# Designing a minibinder for a YbaK/EbsC family protein

The target is a YbaK/EbsC family protein from Photobacterium damselae.

Target sequence: MPYQEWQHEDILDFTTDAIVAERLGWTAAPTKSLFLKIKGGGYCLLLTHRDNRLNSKQIKQAIGKRVSVCSDEEMIEQIHCVPGAVCPFSLPQHITLLVDPDIYNYQEIMFTPGKPDHTFAFATEQLPLLLGQLNNPVVLLTPDKSESITTL

Starting binder: QETRRYDFSSEPDVREFLARIMRHQIPTLYEVAAEYAKKLSEEEREKYLERFFKYVSDELFVAKKLLQ

In silico complex, binder last:
């Protein structure tokens, strides 16, 4: 599987992300990982495109339960990560990984290995191979035909 | 700033890729866990660190399997 990696300054917000992306000539789609608390107990992580909003309806359709965004403290306690720099591929095994199907619309995606000064990118068609190596439950969300309203 | 390019054509390369992710992450995991543990009472700290070390030993063990 071909991939690229970079070391750069810390990226902990979208402004710095945009500055670094322009300087390094990044063309892969940026992703984000949202750590979510499941109503009734448990946690999941949503792997989605940076610009997408949390779609609670889509998630409820997939897992039958409502979710809310965890605090930074809950994230640190449960998955031991730097808030703002979450790696979706090294989660504790009880965390369900939810995959936004929208990311499959991009030829390449990029993510952090849990260090804000490091970025990896790879061909999105290889993502099923990566996911198949994980011990976490993985759920591919159903595409939402409704247009999302972006309020970032 | 540094750019690295890897060209992998096989499934063992996916396994190596995951192992490389974990090698980058492990020092940061320890730093974050240590800093968080300082905020806890002695009893809470002991439980948290036990869970953290179990995660590192048992679940990040996937990297060892993937490197075989």
């Amino acid at each position: 599987m071909p991939y690229q990696e970079w070391q750069h300054e810390d990226i902990l917000d979208f402004t710095t992300d945009a500055i670094v992306a322009e300087r390094l000539g990044w063309t892969a789609a940026p992703t984000k990982s949202l750590f979510l608390k499941i109503k009734g107990g448990g946690y999941c992580l949503l792997l989605t495109h940076r610009d997408n909003r949390l779609n609670s309806k889509q998630i409820k359709q997939a897992i039958g339960k409502r979710v809310s965004v965890c605090s930074d403290e809950e994230m640190i306690e449960q998955i031991h990560c730097v808030p703002g720099a979450v790696c979706p591929f090294s989660l504790p095994q009880h965390i369900t990984l939810l995959v936004d199907p929208d990311i499959y619309n991009y030829q390449e995606i990029m993510f952090t290995p849990g260090k804000p000064d490091h970025t990896f990118a790879f061909a999105t068609e290889q993502l099923p191979l990566l996911l198949g190596q994980l011990n976490n439950p993985v759920v591919l969300l159903t595409p939402d035909k409704s247009e999302s309203i972006t309020t970032l | 700033q540094e750019t690295r390019r890897y060209d992998f054509s096989s499934e063992p390369d996916v396994r190596e890729f995951l192992a490389r992710i974990m090698r980058h992450q492990i020092p940061t995991l320890y730093e974050v866990a240590a800093e968080y543990a300082k905020k806890l009472s002695e009893e809470e700290r002991e439980k948290y660190l036990e869970r953290f070390f179990k995660y590192v030993s048992d679940e990040l063990f996937v990297a060892k399997k993937l490197l075989q």

Every structure here is computed, and every verdict on binding is drawn from those predictions rather than from a measurement.

## The N-terminal loop and the two helices

What happens with the binder replacements Q1M, F52W and D58N? Q1 grazes the target's Q7 and L24, F52 rests against its H80, and D58 brushes its Q93. By the model, the variant is less likely to bind, so the start remains the working design. W52 still meets H80, while the other new residues hold no steady contact. The whole pose shifts, obscuring the cause.

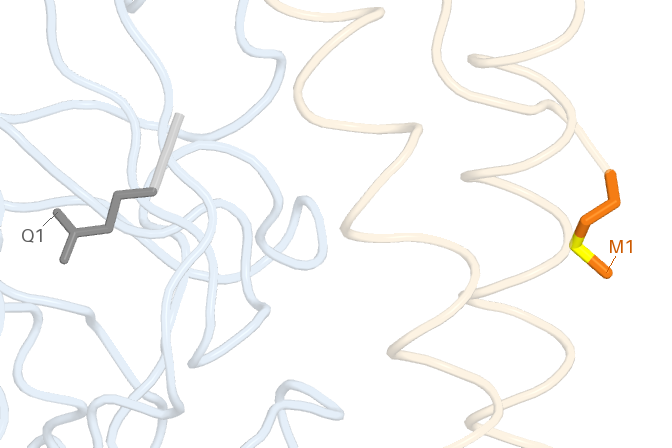
Q1M, with the old binder laid onto the new pose and no target residue near enough to draw; close-ups show old side chains gray, new ones orange and target residues blue. In every panel, a dashed line is a polar contact in that particular model; the text counts only contacts that most of the models share.

How about R4S, V32I and R51V? R4 pairs backbones with the target's E5, V32 sits among its I76, H80, C81 and V82, and R51 forms a salt bridge with its E77. The model makes binding far less likely. S4 and V51 lose hold of the target, and I32 loses I76. Giving up both polar links and nonpolar contact may account for the drop.

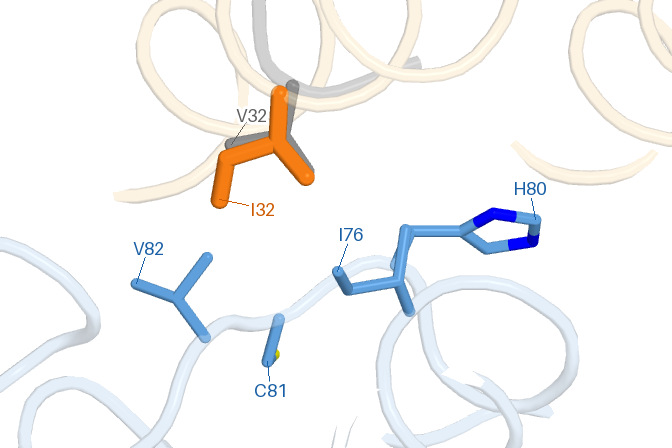
V32I beside the target's I76, H80, C81 and V82.

Does the combination Y6M, M22N and H24I help? Y6 contacts the target's Y3 and hydrogen bonds to its E5, M22 grazes its F89, and H24 lies against its P113, H118 and F120. This variant is more likely to bind, by the model, and becomes the working design. M6 keeps Y3 but releases E5, and N22 brushes S90. I24 keeps the histidine's partners and adds K115. A nonpolar side chain plausibly suits this ring-lined patch, though the three replacements share the credit.

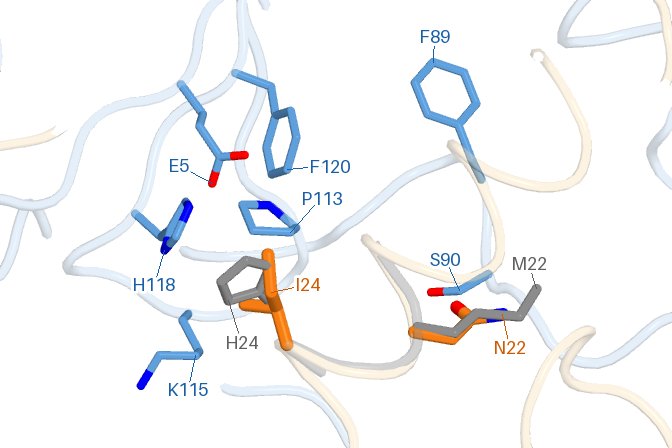
H24I and M22N, with target residues including F89, S90, P113, K115, H118 and F120.

What follows from R51S, Y55E and E59N? R51 now hydrogen bonds to the target's backbone at E77. Y55 covers the target's H80 and P92 and bonds to its backbone at S90, as E59 does at Q93. Binding becomes less likely in the model. S51 loses contact, N59 only skims the surface, and E55 trades the ring's contacts for a hydrogen bond to H80. These smaller side chains probably cover too little.

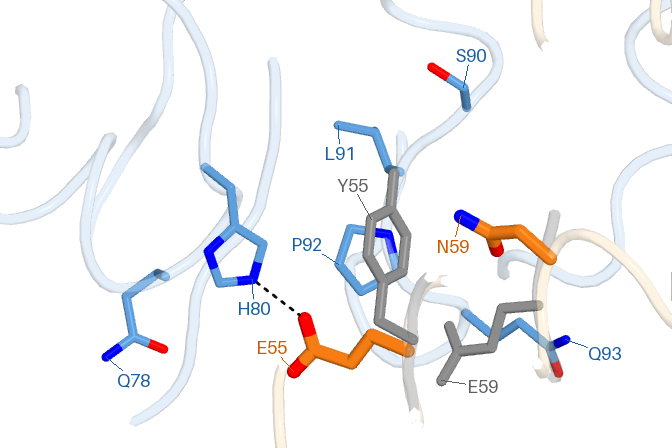
Y55E and E59N near the target's H80, S90, P92 and Q93.

Can the binder take T3L, L18M and Y48T? T3 touches the target's Q4, L18 leans on its L130 and L134, and Y48 lies against its E77 and H80, hydrogen bonding to H80 and the I76 backbone. The model rates the result less likely to bind. L3 has no steady partner, M18 exchanges L134 for F89, and T48 hardly reaches H80. The binder's L29 also leaves H80, suggesting that the tyrosine helps seat this region.

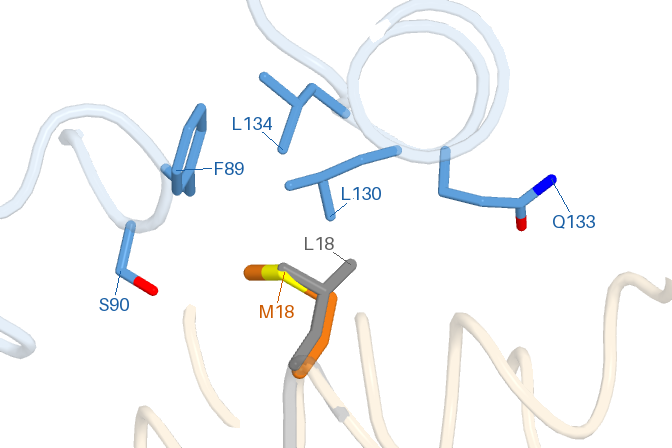
L18M among the target's F89, S90, L130, Q133 and L134.

## The first helix and its flanking contacts

What do V14Q, F17L and L18Y do together? All three old residues touch the target's L130, with V14 also reaching L129 and Q133, F17 reaching Y3, F111 and F120, and L18 reaching L134. The variant is far less likely to bind, by the model, which cannot place it reliably. Added polarity, a lost ring and a bulkier neighbor may together spoil a closely fitted hydrophobic face.

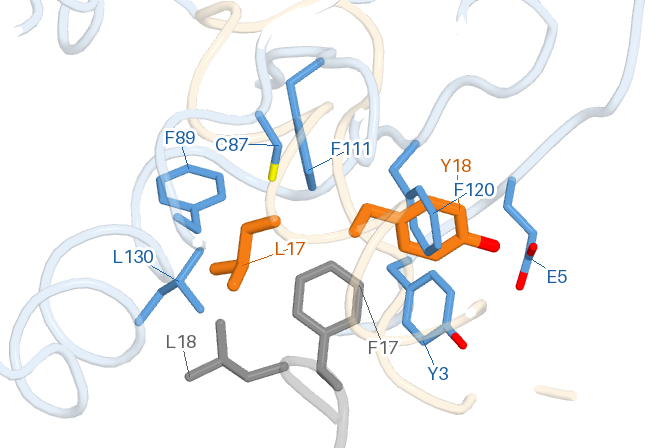
L18Y and F17L laid onto the earlier design's pose, near the target's Y3, F89, F111, F120 and L130.

Where do M6F, Y36T and E59D lead? M6 pairs backbones with the target's Y3, Y36 spans its E73, I76 and E77, and E59 bonds to its Q93 backbone. The predicted chance of binding falls. F6 moves its backbone bond to the target's M1, T36 only grazes I76, and D59 touches P92 without the hydrogen bond. Shorter reach at 36 and 59 is a plausible cause.

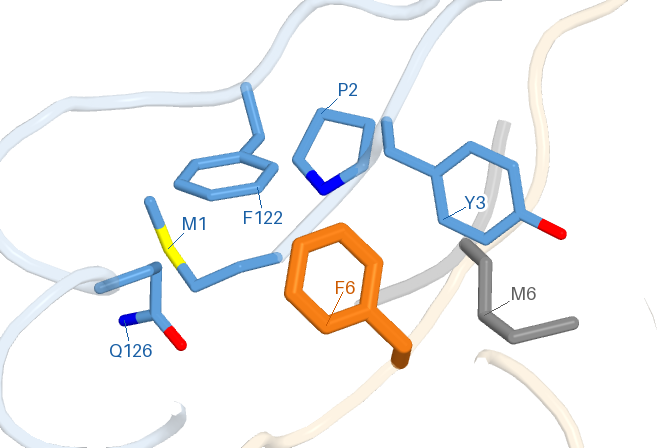
M6F beside the target's M1, P2, Y3, F122 and Q126.

What if E59D comes with R5L and R51L instead? R5 touches the target's P2, while R51 and E59 bond to its backbone at E77 and Q93. This version is less likely to bind, according to the model. L5 keeps P2 and D59 hydrogen bonds to Q93, but L51 merely brushes H80. The binder's L29 and V32 both lose H80, so looser packing there may be responsible.

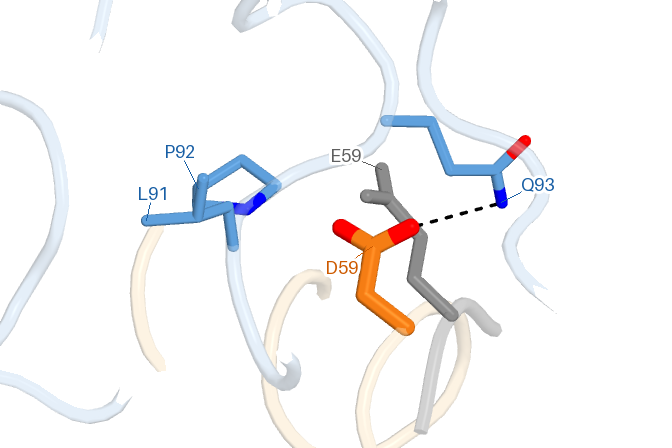
E59D next to the target's L91, P92 and Q93.

How do E2N, I21F and F52Q fare? E2 grazes the target's E5 and W6, I21 nestles against its F111 and P113, and F52 meets its H80. By the model, binding is far less likely. N2 changes little, Q52 hydrogen bonds to H80, and F21 spreads onto C87, F89, T112 and F120. Yet the binder's F17 loses F111, hinting that the new ring crowds it. More contacts need not mean a better fit.

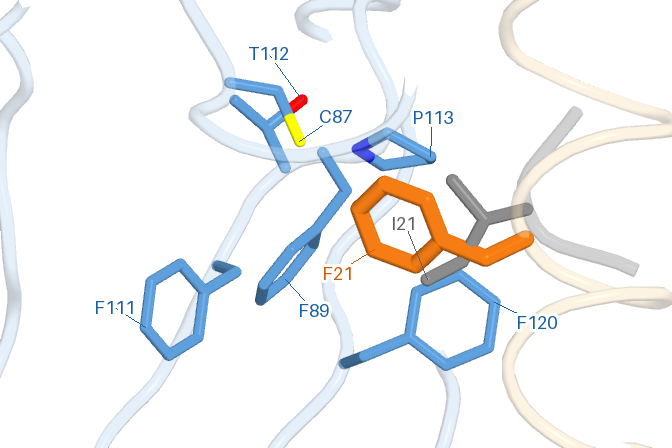
I21F among the target's C87, F89, F111, T112, P113 and F120.

Do V32T, F52V and L60F make a difference? V32 touches the target's I76, H80 and C81, F52 its H80, and L60 its S90. The model finds the variant about as likely to bind, and the working design stays. T32 keeps I76 and H80, V52 keeps H80, and F60 skims S90. Threonine's valine-like shape may preserve the fit, and position 52 apparently needs no ring.

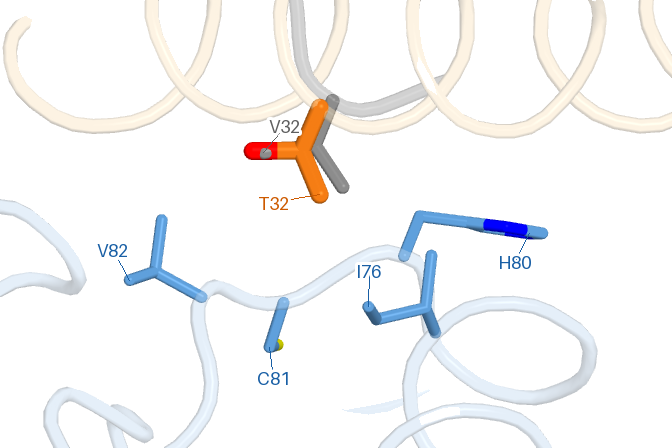
V32T beside the target's I76, H80, C81 and V82.

## The side facing the target's Y3 and Q133

What comes of F8I, E11R and R20M? F8 touches the target's Y3, F122 and Q126, E11 hydrogen bonds to its Q133, and R20 forms a salt bridge with its E5. The predicted likelihood of binding is essentially unchanged, and the variant is not kept. I8 loses contact and R11 grazes L129, while M20 settles against Y3 and F120. That nonpolar contact may offset the losses, or the old links may matter little.

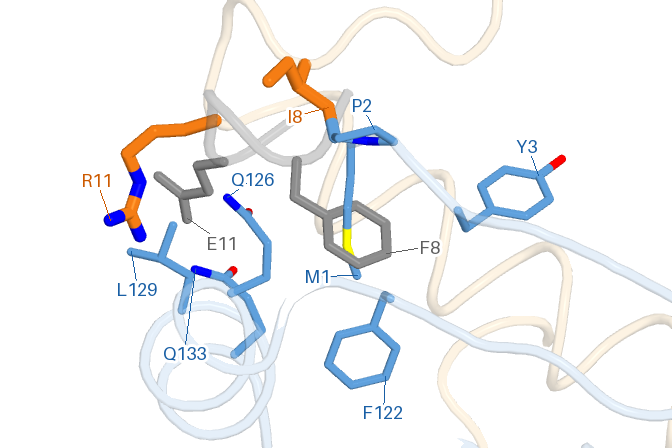
F8I and E11R, with target residues including Y3, F122, Q126, L129 and Q133.

What about R5A, F17Y and F61L? R5 touches the target's P2, F17 sits among its Y3, F111, F120 and L130, and F61 meets its Q133. The model judges this binder less likely to bind. A5 and L61 lose their partners, while Y17 keeps the phenylalanine's and adds F122. A hydroxyl may be costly in such nonpolar surroundings, though the lost contacts could equally be to blame.

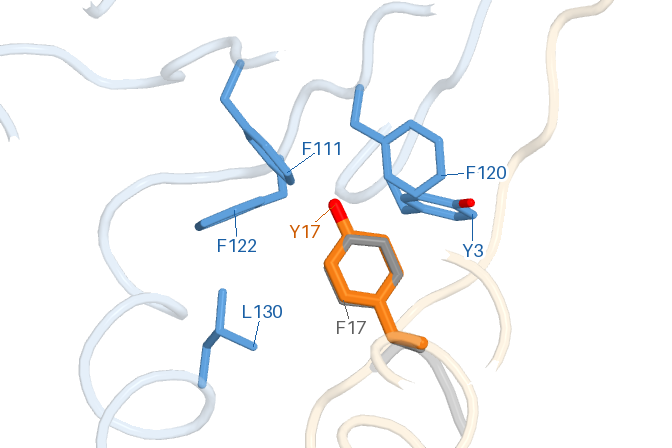
F17Y among the target's Y3, F111, F120, F122 and L130.

## The second helix and the ends of the first

Can the conservative replacements D13E, K54R and E59Q matter? D13 and K54 have no steady target partner, and E59 bonds to the target's Q93 backbone. Binding is more likely, by the model, and this becomes the working design. E13 and R54 remain without partners, while Q59 bonds to the S90 backbone. Elsewhere, the binder's R20 and Y36 gain hydrogen bonds to the target's Y3 and E77, as R51 and Y55 lose their backbone bonds. Glutamine keeps glutamate's reach and can donate a hydrogen bond, which may help, but the contacts do not settle the cause.

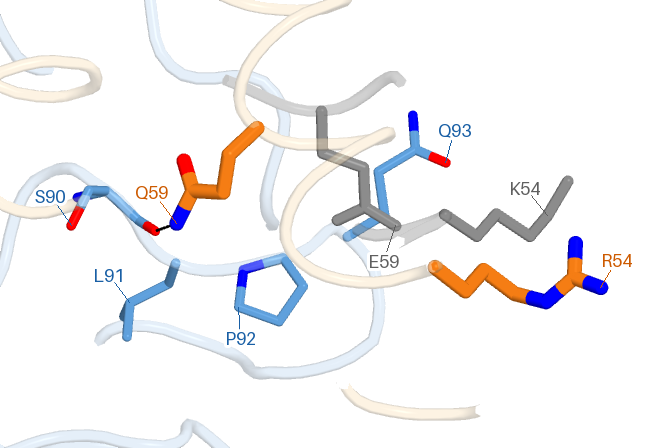
E59Q and K54R, with the target's S90, L91, P92 and Q93.

How does the new working design respond to D7T, E11S and Y36E? D7 and E11 graze the target's M1 and Q133, and Y36 lies on its I76 and E77, hydrogen bonding to the latter. It becomes less likely to bind in the model. T7 and S11 hold no contact, and E36 keeps only I76. Replacing a ring with a negative charge near the acidic E73 and E77 is probably unfavorable.

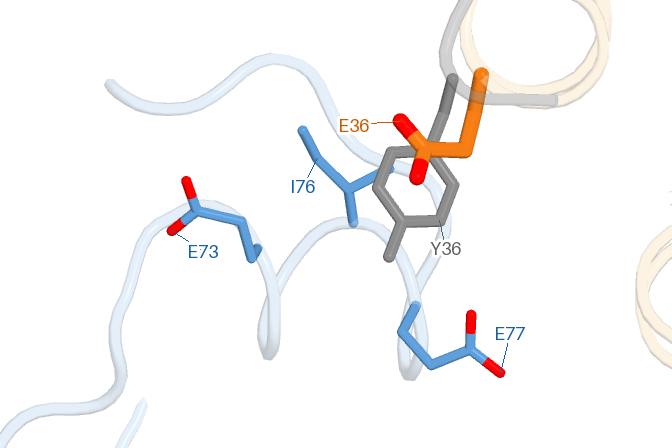
Y36E facing the target's E73, I76 and E77.

What changes with R4H, I21L and L66F? R4 touches the target's Y3, I21 its F111 and P113, and L66 just reaches its Q133. The model sees binding as neither more nor less likely, so the working design stands. H4 adds a hydrogen bond to E5, F66 stays peripheral, and L21 adds F89 and F120. Leucine, the same size as isoleucine, seems to fit where phenylalanine may crowd.

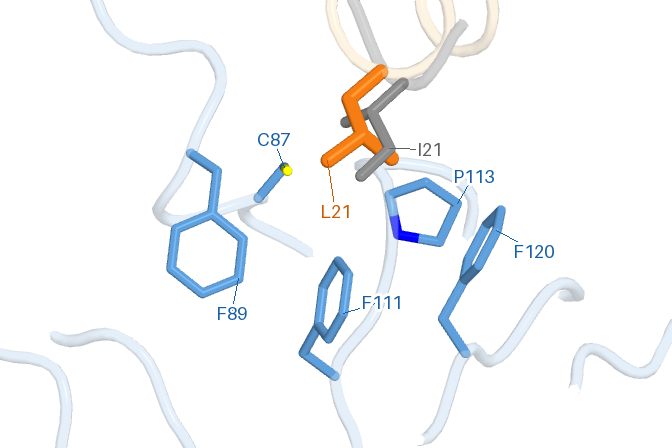
I21L among the target's C87, F89, F111, P113 and F120.

## The first helix's face and the preceding loop

What is the effect of V14A, T28A and R51K? V14 touches the target's L129, L130 and Q133, T28 grazes its V82, G114 and K115, and R51 brushes its E77 and H80. By the model, the variant is less likely to bind. A14 keeps only L129, A28 meets K115, and K51 skims H80 alone. The binder's R20 also loses its bond to Y3, and no single cause stands out.

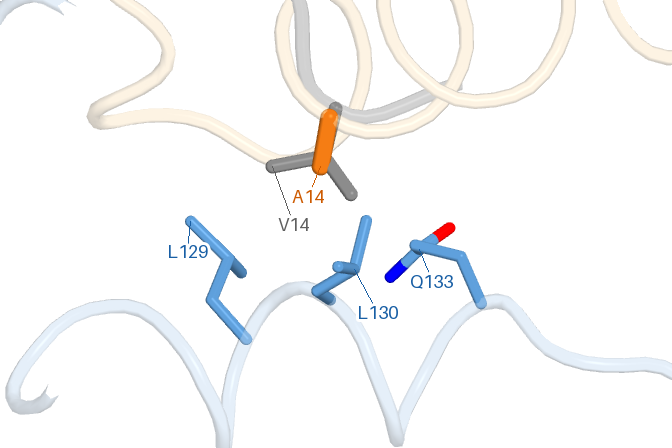
V14A beside the target's L129, L130 and Q133.

And T3V, R15T and F17P? T3 grazes the target's Q4 and E5, R15 touches its Q133, and F17 fills the space by its Y3, F111, F120 and L130. Binding is far less likely in the model, with no dependable placement. Proline removes the ring and lacks the backbone NH that a helix uses, making it the likeliest cause.

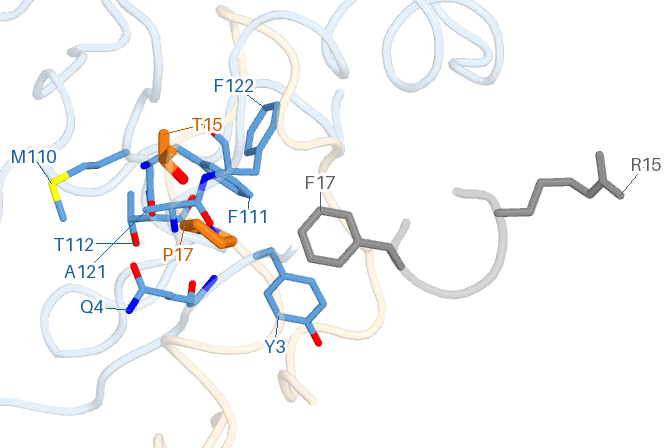
F17P and R15T laid onto the earlier design's pose, with target residues including Y3, F111 and F122.

What happens when V14A is joined by M6V and F8P? M6 and F8 both touch the target's Y3, and V14 its L129, L130 and Q133. The variant is about as likely to bind, by the model, and is not adopted. V6 and P8 lose contact, and A14 again keeps only L129. These contacts appear dispensable, which suggests that the earlier step with V14A suffered from T28A, R51K or the combination.

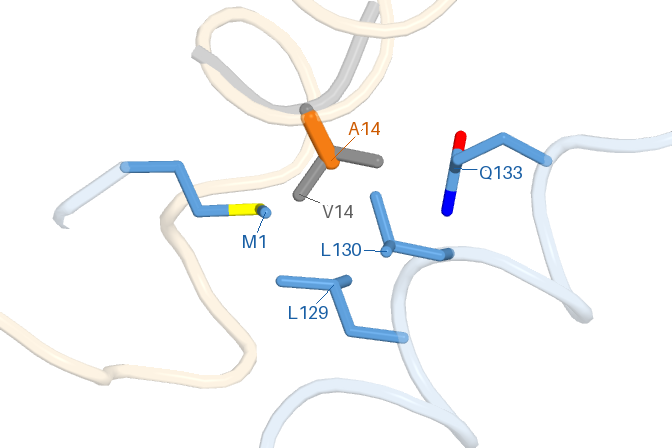
V14A with the target's M1, L129, L130 and Q133.

## What the target wants

The best design carries Y6M, D13E, M22N, H24I, K54R and E59Q. By the model, it is far more likely to bind than the start, and its interface is predicted with confidence.

Final binder: QETRRMDFSSEPEVREFLARINRIQIPTLYEVAAEYAKKLSEEEREKYLERFFRYVSDQLFVAKKLLQ

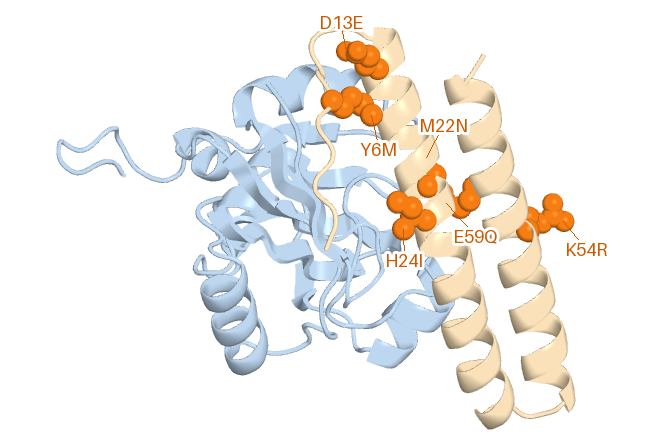
The final complex, with the target pale blue, the binder pale orange and side chains that differ from the start as orange spheres.

Every step combines replacements, so preferences at single positions are inferences. The predictions favor a hydrophobic first helix against the target's F111, P113, F120 and L130, with binder phenylalanine at 17, leucine at 18, isoleucine or leucine at 21, and isoleucine at 24.

Around the target's I76, E77 and H80, they favor a compact branched binder residue at 32, tyrosines at 36, 48 and 55, and phenylalanine or valine at 52. Arginine at 51 is worth keeping, since every variant without it fares worse, though its contacts do not explain why. Near the target's S90, glutamine at 59 is favored over the shorter aspartate or asparagine.

The binder's loop positions 6 and 8 look tolerant, as does alanine at 14. The predictions argue against replacing F17, putting a ring at 21, placing an acid at 36, or shrinking the tyrosines.